# Shaping a minibinder for 5-formyltetrahydrofolate cyclo-ligase

The target is 5-formyltetrahydrofolate cyclo-ligase, an enzyme of folate metabolism, from Alphaproteobacteria. The site consists mostly of loops, bordered by helices and strands, and a 65-residue minibinder meets it with its second and third helices and the loop between them. All the structures and binding outcomes here come from computation, not from measurement.

Target sequence: MKYDKSFLRNKSLLLRKKKYLTVKKFNYNLIFRLIRKHFHSKKITIGGYYPSNYEVNILKFIEKASKKKFRITLPVVKSSNKMSFKSWVFKEPLYVNQFGILEPKNSIKEIIPDLIMVPLVAFDNRLNRIGYGKGYYDRSLRKISKIKKNAISLGIAYSFQKCKKIPTNSHDFKLDYIFTEKGIINSN

Starting binder: MSKRERLKKAIKKLKKEIKKEGLPGEAEQVKQQLEYLEKHSSTKALEVAFEGLKKKFEELKKAAK

Predicted starting complex, target first:
């Protein structure tokens, strides 16, 4: 029996909904260590996300990063195929867009993040991932990687979201790292 | 009663209505985001987001009939 991405996505979404409360503690200091490894003492721009749909709740990390003077950005969907990142000051108002997604106040300037935290539904040992099927992160990560060669993509997941093998095609963007409650995983 | 307390009561009422309607997917996301905002937002930020999420839920109800 062959599994396609749609089947794996649906199965993994149900599993995440069932088990997300079983994971209680994440060591966010590992993310700050990763930042120091790649960017040293620079106060970089971080592309986060506002958690929804049983995703890992990174709001404590965002709060800590903000206190450390890192610039926080959140994704903003502009059209059916366009996503960008815009500045957000932690605890300031967010507005619901036409897709039901919380977005920061409409800023005139798009910002290219140095570190992109990517929510995902499933991943494998080769750092392939399954997202929600809309391709926003694949397109954005590909664009960012061309503009900022030192940008780092970090998948955010629970360890139980790991699959044995995820089918891929030439358009899929492979992540640099994945962070779970068990630590940081890389392909290198 | 404080503005925060009134918002919390309004959020509780909306979450109960979301559960009663039984709409899948996007309605469940509205409920979860209300829970995160209640824990992690200023009162002003909570009010702004609540109004938007309530409106989104009403649209979802309308589309489902």
């Amino acid at each position: 029996m062959k599994y396609d991405k749609s089947f794996l996505r649906n199965k993994s979404l149900l599993l995440r909904k069932k088990k997300y409360l079983t994971v209680k503690k994440f060591n966010y200091n590992l993310i700050f260590r990763l930042i120091r490894k790649h960017f040293h003492s620079k106060k970089i721009t971080i592309g986060g996300y506002y958690p929804s749909n049983y995703e890992v709740n990174i709001l404590k990390f965002i709060e800590k990063a903000s206190k450390k003077k890192f610039r926080i950005t959140l994704p903003v969907v502009k059209s059916s195929n366009k996503m960008s990142f815009k500045s957000w000051v932690f605890k300031e108002p967010l507005y619901v867009n036409q897709f039901g997604i919380l977005e920061p106040k409409n800023s005139i300037k798009e910002i290219i993040p140095d570190l992109i935290m990517v929510p995902l539904v499933a991943f494998d040992n080769r750092l392939n991932r399954i997202g929600y099927g809309k391709g926003y992160y694949d397109r954005s990560l590909r664009k960012i990687s061309k503009i900022k060669k030192n940008a780092i993509s970090l998948g955010i997941a629970y360890s139980f979201q790991k699959c044995k093998k995820i089918p891929t095609n030439s358009h899929d963007f492979k992540l640099d790292y994945i962070f779970t409650e068990k630590g940081i995983i890389n392909s290198n | 009663m404080s503005k925060r307390e009134r918002l919390k009561k309004a959020i509780k009422k909306l979450k109960k209505e979301i559960k009663k309607e039984g709409l899948p997917g996007e309605a469940e996301q509205v409920k979860q985001q209300l829970e995160y905002l209640e824990k992690h937002s200023s009162t002003k930020a909570l009010e702004v987001a609540f109004e938007g999420l309530k409106k989104k839920f009403e649209e979802l109800k309308k589309a489902a009939k």

Each mutant carries one or two swaps in the binder and is compared with the parent sequence, meaning the best design so far.

## Helix 2 and the start of helix 3

Binder Q33, in helix 2, rests against target S52 and L102. Can we make Q33A without losing binding? No, predicted binding drops sharply, and the swap is discarded. The mutant cannot be placed on the target with confidence. Alanine is probably too short to fill the space between these two target residues.

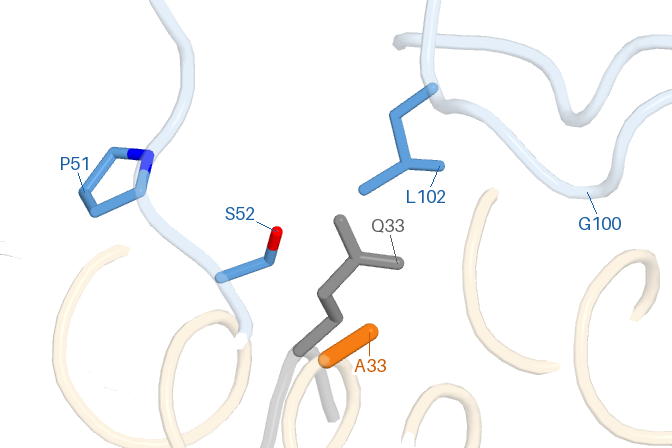
Q33A is shown with the old side chain in gray, the new one in orange, and target P51, S52, G100 and L102 in blue. Here and below, any dashes link polar atoms that lie close in one sampled model; a bond that most other predictions lack is treated as absent in the text.

Further along helix 2, Y36 touches target P51 and N57, while L37 touches target Y50 and L102. Does Y36D/L37F make the binder stick better? No, modelled binding is much worse, and the parent sequence stays. No reliable bound arrangement emerges. Aspartate replaces a broad ring with a small charged group, and phenylalanine may crowd the leucine's space, so either could be responsible.

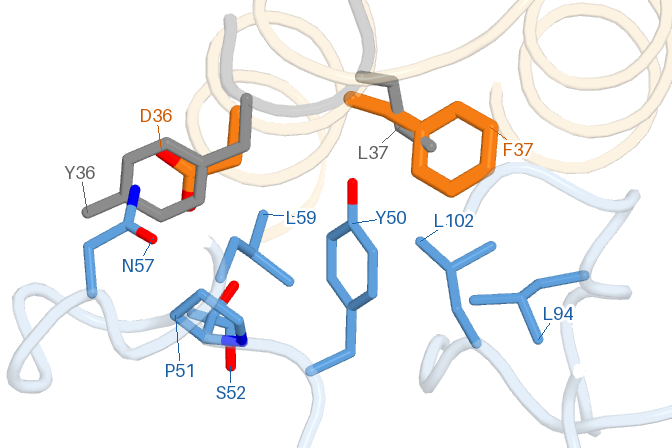
Y36D/L37F is shown among target Y50, P51, N57, L59 and L102.

Binder E28 lies against target Y54 and hydrogen-bonds to it. Does E28N strengthen binding? No, computed binding stays about the same, and the swap is not kept. Asparagine only grazes target K17 and Y54, while binder Y36 picks up contacts with target Y50 and L59. The lost hydrogen bond seems to matter little, or those gains offset it.

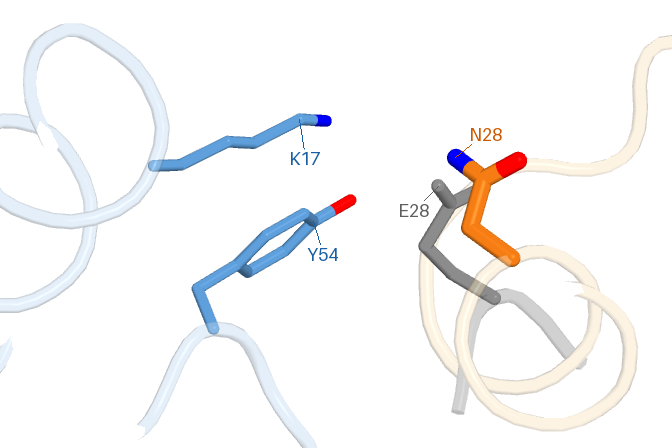
E28N appears beside target K17 and Y54.

Early in helix 3, binder A45 nestles against target E92 and P93. Is A45L safe for binding? No, binding is expected to fall steeply, so alanine stays. The model finds no convincing way to dock this mutant. The helix probably approaches the target too closely here to make room for leucine.

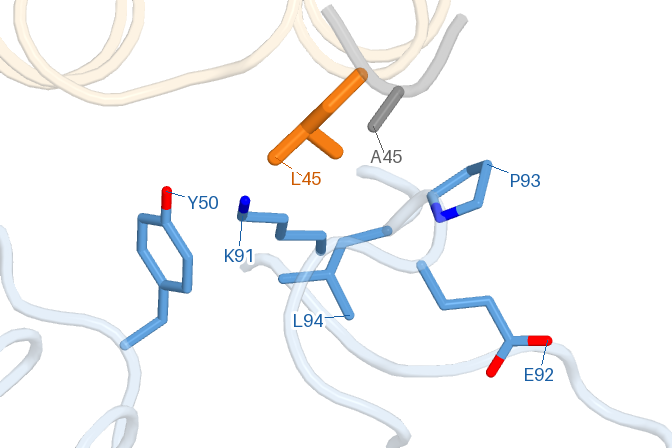
A45L is drawn with target Y50, K91, E92, P93 and L94.

## Around target N53, Y54 and L102

Binder Q29, in helix 2, touches target N53. Does Q29R give a better grip? Yes, predicted binding improves, and this mutant becomes the parent sequence. Arginine lies against target S52 and hydrogen-bonds to the backbone of target F99 and G100. Its side chain is a good donor for backbone carbonyls, and these added bonds plausibly explain the gain.

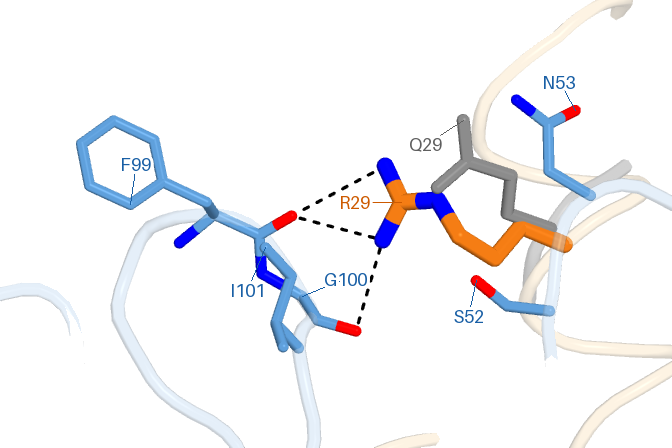
Q29R is shown with target S52, N53, F99, G100 and I101.

Binder E28 hydrogen-bonds to target Y54, and A49 in helix 3 just brushes target L94, V96 and L102. Does E28Y/A49F tighten binding? No, modelled binding gets far weaker, and both swaps are dropped. There is no trustworthy complex to inspect. The hydrophobic space around binder A49 may be too small for a ring, although this pair does not separate the two swaps.

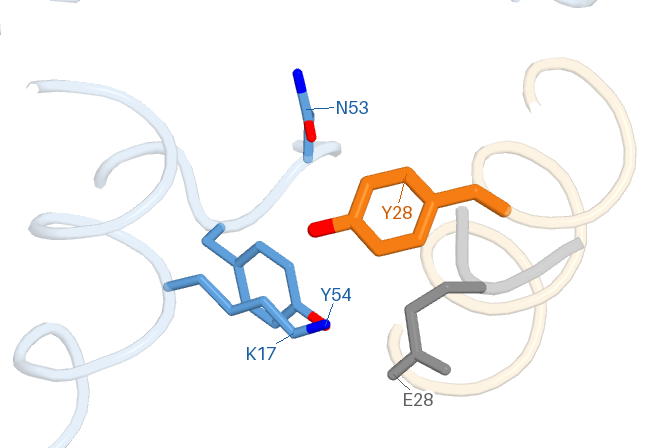
E28Y appears near target K17, N53 and Y54.

Binder Q32 hydrogen-bonds to the backbone of target N53 and Y54 and also leans on the latter. Can Q32H go in at no cost? No, predicted binding drops, and glutamine stays. Histidine still touches target Y54 but makes neither hydrogen bond. Its rigid ring probably cannot position its polar atoms as the flexible amide does.

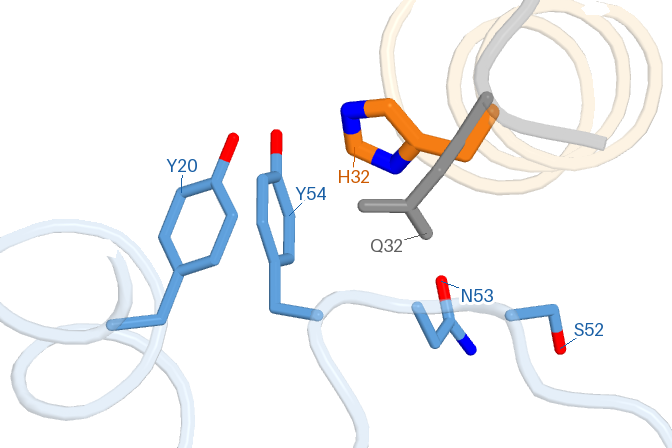
Q32H is drawn with target Y20, S52, N53 and Y54.

## The connecting loop and the helices on either side

Binder S41, in the connecting loop, makes only glancing contact with target Y50 and K91. Does S41E help the binder stick? No, computed binding is worse, and the swap is set aside. Glutamate presses against target Y50 and hydrogen-bonds to it, but binder K56 loses its bond to the backbone of target Q98. That loss, or the cost of partly burying a charge, may outweigh the new contact.

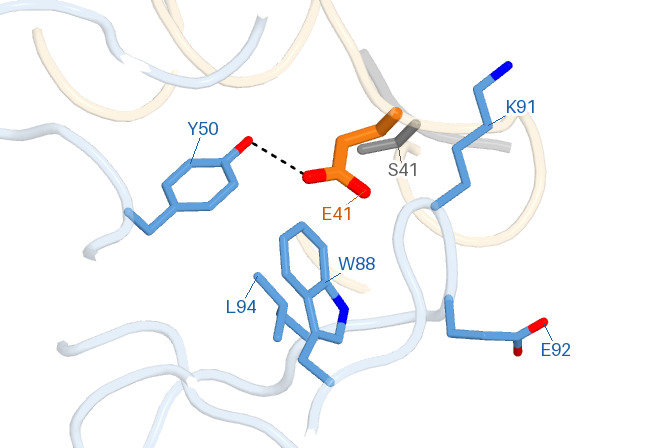
S41E is shown among target Y50, W88, K91, E92 and L94.

In helix 3, binder G52 scarcely reaches target V96. Does G52F strengthen binding? No, predicted binding is much weaker, so glycine remains. The mutant has no dependable placement on the target. Glycine's lack of a side chain probably lets the helix lie close to the target strand, where a phenyl ring would collide.

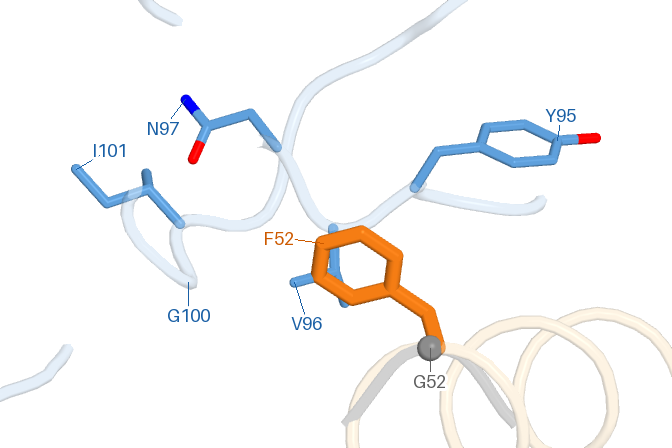
G52F is laid onto the earlier design's pose, beside target Y95, V96, N97, G100 and I101.

Can we make E28W, replacing the glutamate that touches and hydrogen-bonds to target Y54, without losing binding? Yes, binding is expected to hold roughly steady, though the parent sequence stays as it is. Tryptophan keeps both kinds of contact with target Y54. Since small asparagine and large tryptophan fare alike, this position appears to have spare room and contribute little.

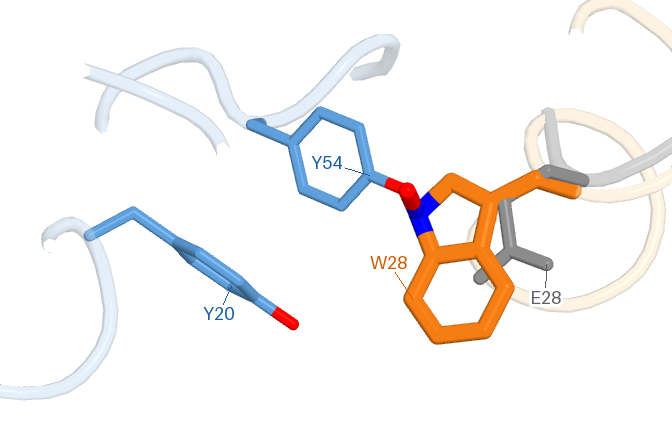
E28W appears beside target Y20 and Y54.

Binder E28 bonds to target Y54, while K44 in helix 3 only skims target P93. Does E28K/K44R improve the binder's hold? No, modelled binding worsens, and neither swap is kept. Arginine forms a salt bridge with target E92 and rests on target P93, but the new lysine loses the bond to target Y54 and sits near target K17. Binder R29 also shifts from target S52 to N53. Repulsion between the lysines is a plausible cause, though neither swap is tested alone.

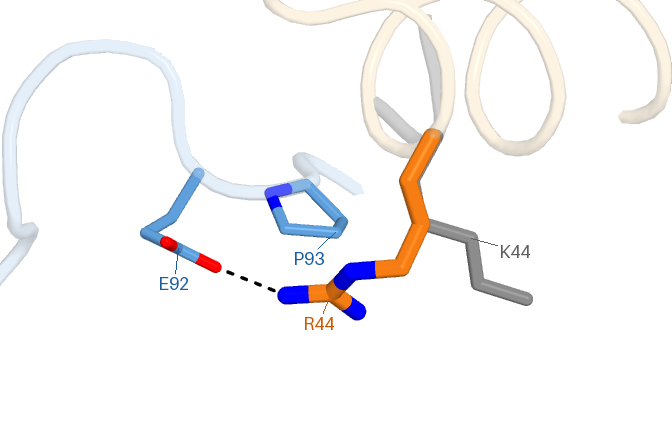
K44R is drawn with target E92 and P93.

Binder L37 sits against target Y50 and L102, and L53 in helix 3 against target V96. Does L37Y/L53Y make binding stronger? No, computed binding weakens, and both leucines stay. Binder Y37 keeps the old contacts, adds target L94 and hydrogen-bonds to the backbone of target E92 and L94. Binder Y53 touches target V96 and L102, while binder R29 loses target S52. These mostly richer contacts do not explain the result, though fitting bulky, more polar rings into a hydrophobic patch may carry a cost.

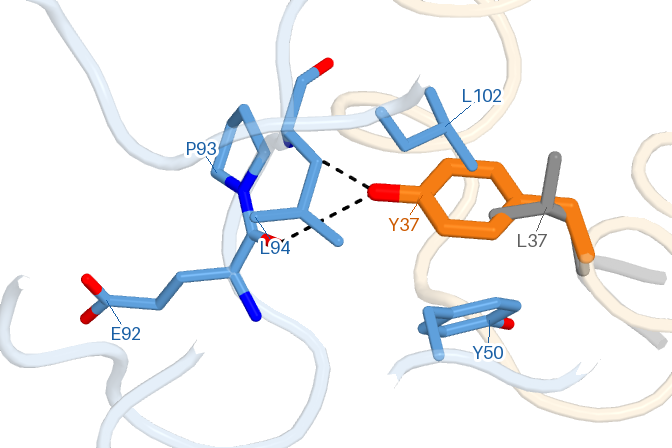
L37Y is shown among target Y50, E92, P93, L94 and L102.

With binder E28 bonded to target Y54 and A49 lightly touching target L94, V96 and L102, is E28M/A49F a safe change? No, predicted binding falls sharply, and the pair is discarded. No credible bound structure results. Both mutants containing A49F do very poorly, while single swaps at binder position 28 change little. That points to crowding by phenylalanine without proving it.

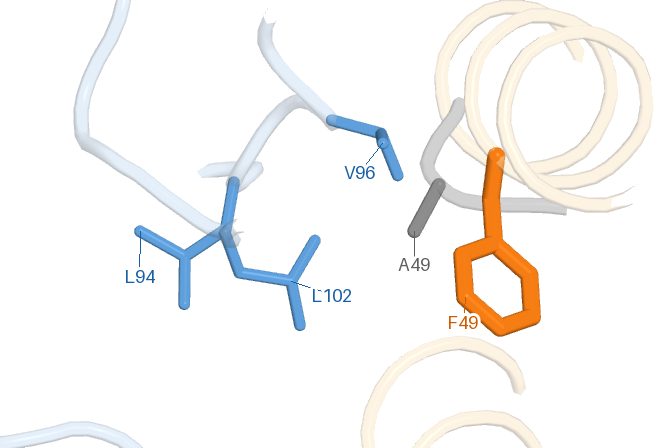
A49F appears with target L94, V96 and L102.

## Near target L59, G100 and N53

Binder H40, at the end of helix 2, touches target L59. In helix 3, K56 touches target G100 and hydrogen-bonds to the backbone of target Q98. Does H40Y/K56R make the binder stick better? Yes, modelled binding improves, and both swaps join Q29R in the parent sequence. Tyrosine spans target L59 and F90. Arginine keeps the contact with target G100 without the backbone bond, and binder E28 loses its bond to target Y54. Wider hydrophobic contact by tyrosine could explain the gain, but the credit belongs to the pair.

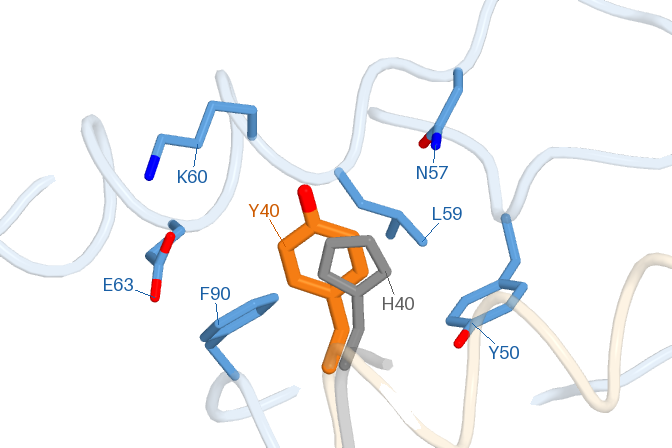
H40Y is drawn with target Y50, N57, L59, K60, E63 and F90.

Binder Y36 now covers target Y50, P51, N57 and L59, and binder Y40 covers target L59 and F90. Does Y36M/Y40K strengthen binding? No, predicted binding gets far weaker, and both tyrosines stay. Methionine holds only target Y50 and P51. Lysine keeps target L59 and forms a salt bridge with target E63, but loses target F90. Binder Q32 gains a hydrogen bond to target Y54. The new polar contacts apparently cannot replace the packing of the two rings.

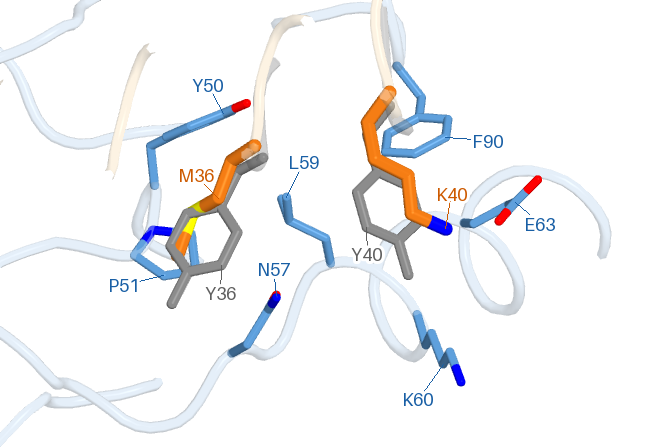
Y36M/Y40K is shown among target Y50, P51, N57, L59, E63 and F90.

In the current parent sequence, binder R29 simply rests against target N53. Can we make R29N without giving up binding? Yes, binding is predicted to improve, and the swap is carried forward. Asparagine touches target S52 and hydrogen-bonds to the backbone of target N53. Like arginine when first introduced, it adds a backbone bond, and its shorter side chain may lose less freedom in doing so.

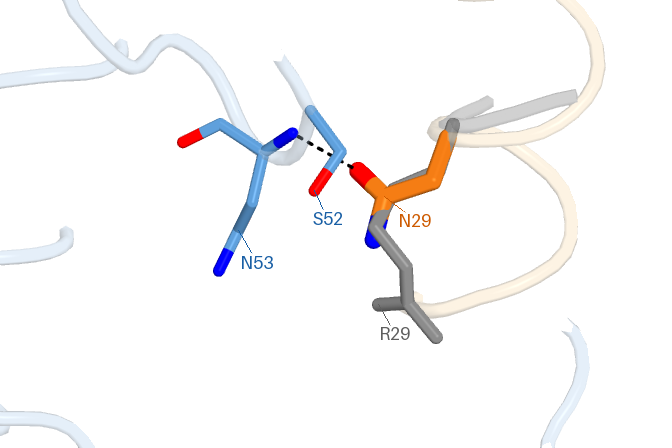
R29N appears beside target S52 and N53.

## The whole interface

The best design differs from the start by Q29N/H40Y/K56R. Its predicted binding is far better than the starting binder's, and its interface is modelled with confidence. In this complex, binder R56 does hydrogen-bond to the backbone of target Q98.

Final binder: MSKRERLKKAIKKLKKEIKKEGLPGEAENVKQQLEYLEKYSSTKALEVAFEGLKKRFEELKKAAK

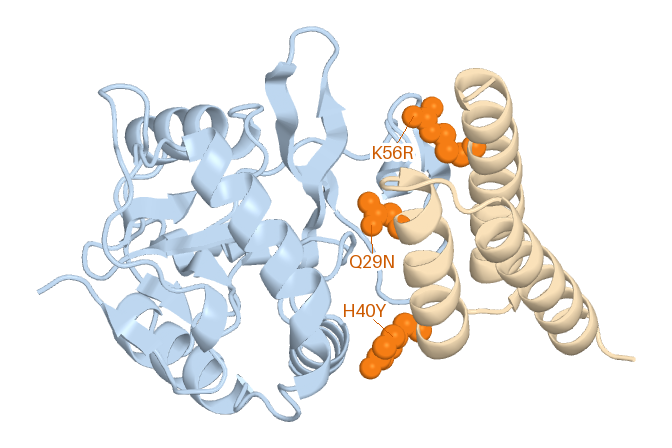
The final complex shows the target in pale blue and the binder in pale orange, with side chains that differ from the start as orange spheres.

Along binder helix 2, the predictions favor amides followed by hydrophobic side chains. Binder N29 and Q32 bond to the backbone around target N53 and Y54, and binder Q33 reaches target S52 and L102. Binder Y36, L37 and Y40 then lay two rings and a leucine over target Y50, P51, L59, F90 and L102.

Beyond that helix, binder S42 bonds to the backbone of target K91, and binder V48 meets target P93 and Y95, although neither position is varied. The favored helix 3 also sets leucine at position 53 against target V96 and arginine at 56 against target G100. It stays small at 45 and 52, and probably at 49.

The predictions argue against bulk at those small positions, trimming binder Q33 to alanine, giving up the backbone bonds of binder Q32, and placing glutamate at 41. They also disfavor replacing both binder tyrosines at 36 and 40, or turning both leucines at 37 and 53 into tyrosine. Binder position 28 accepts different sizes, but a positive charge there, next to target K17, may be best avoided.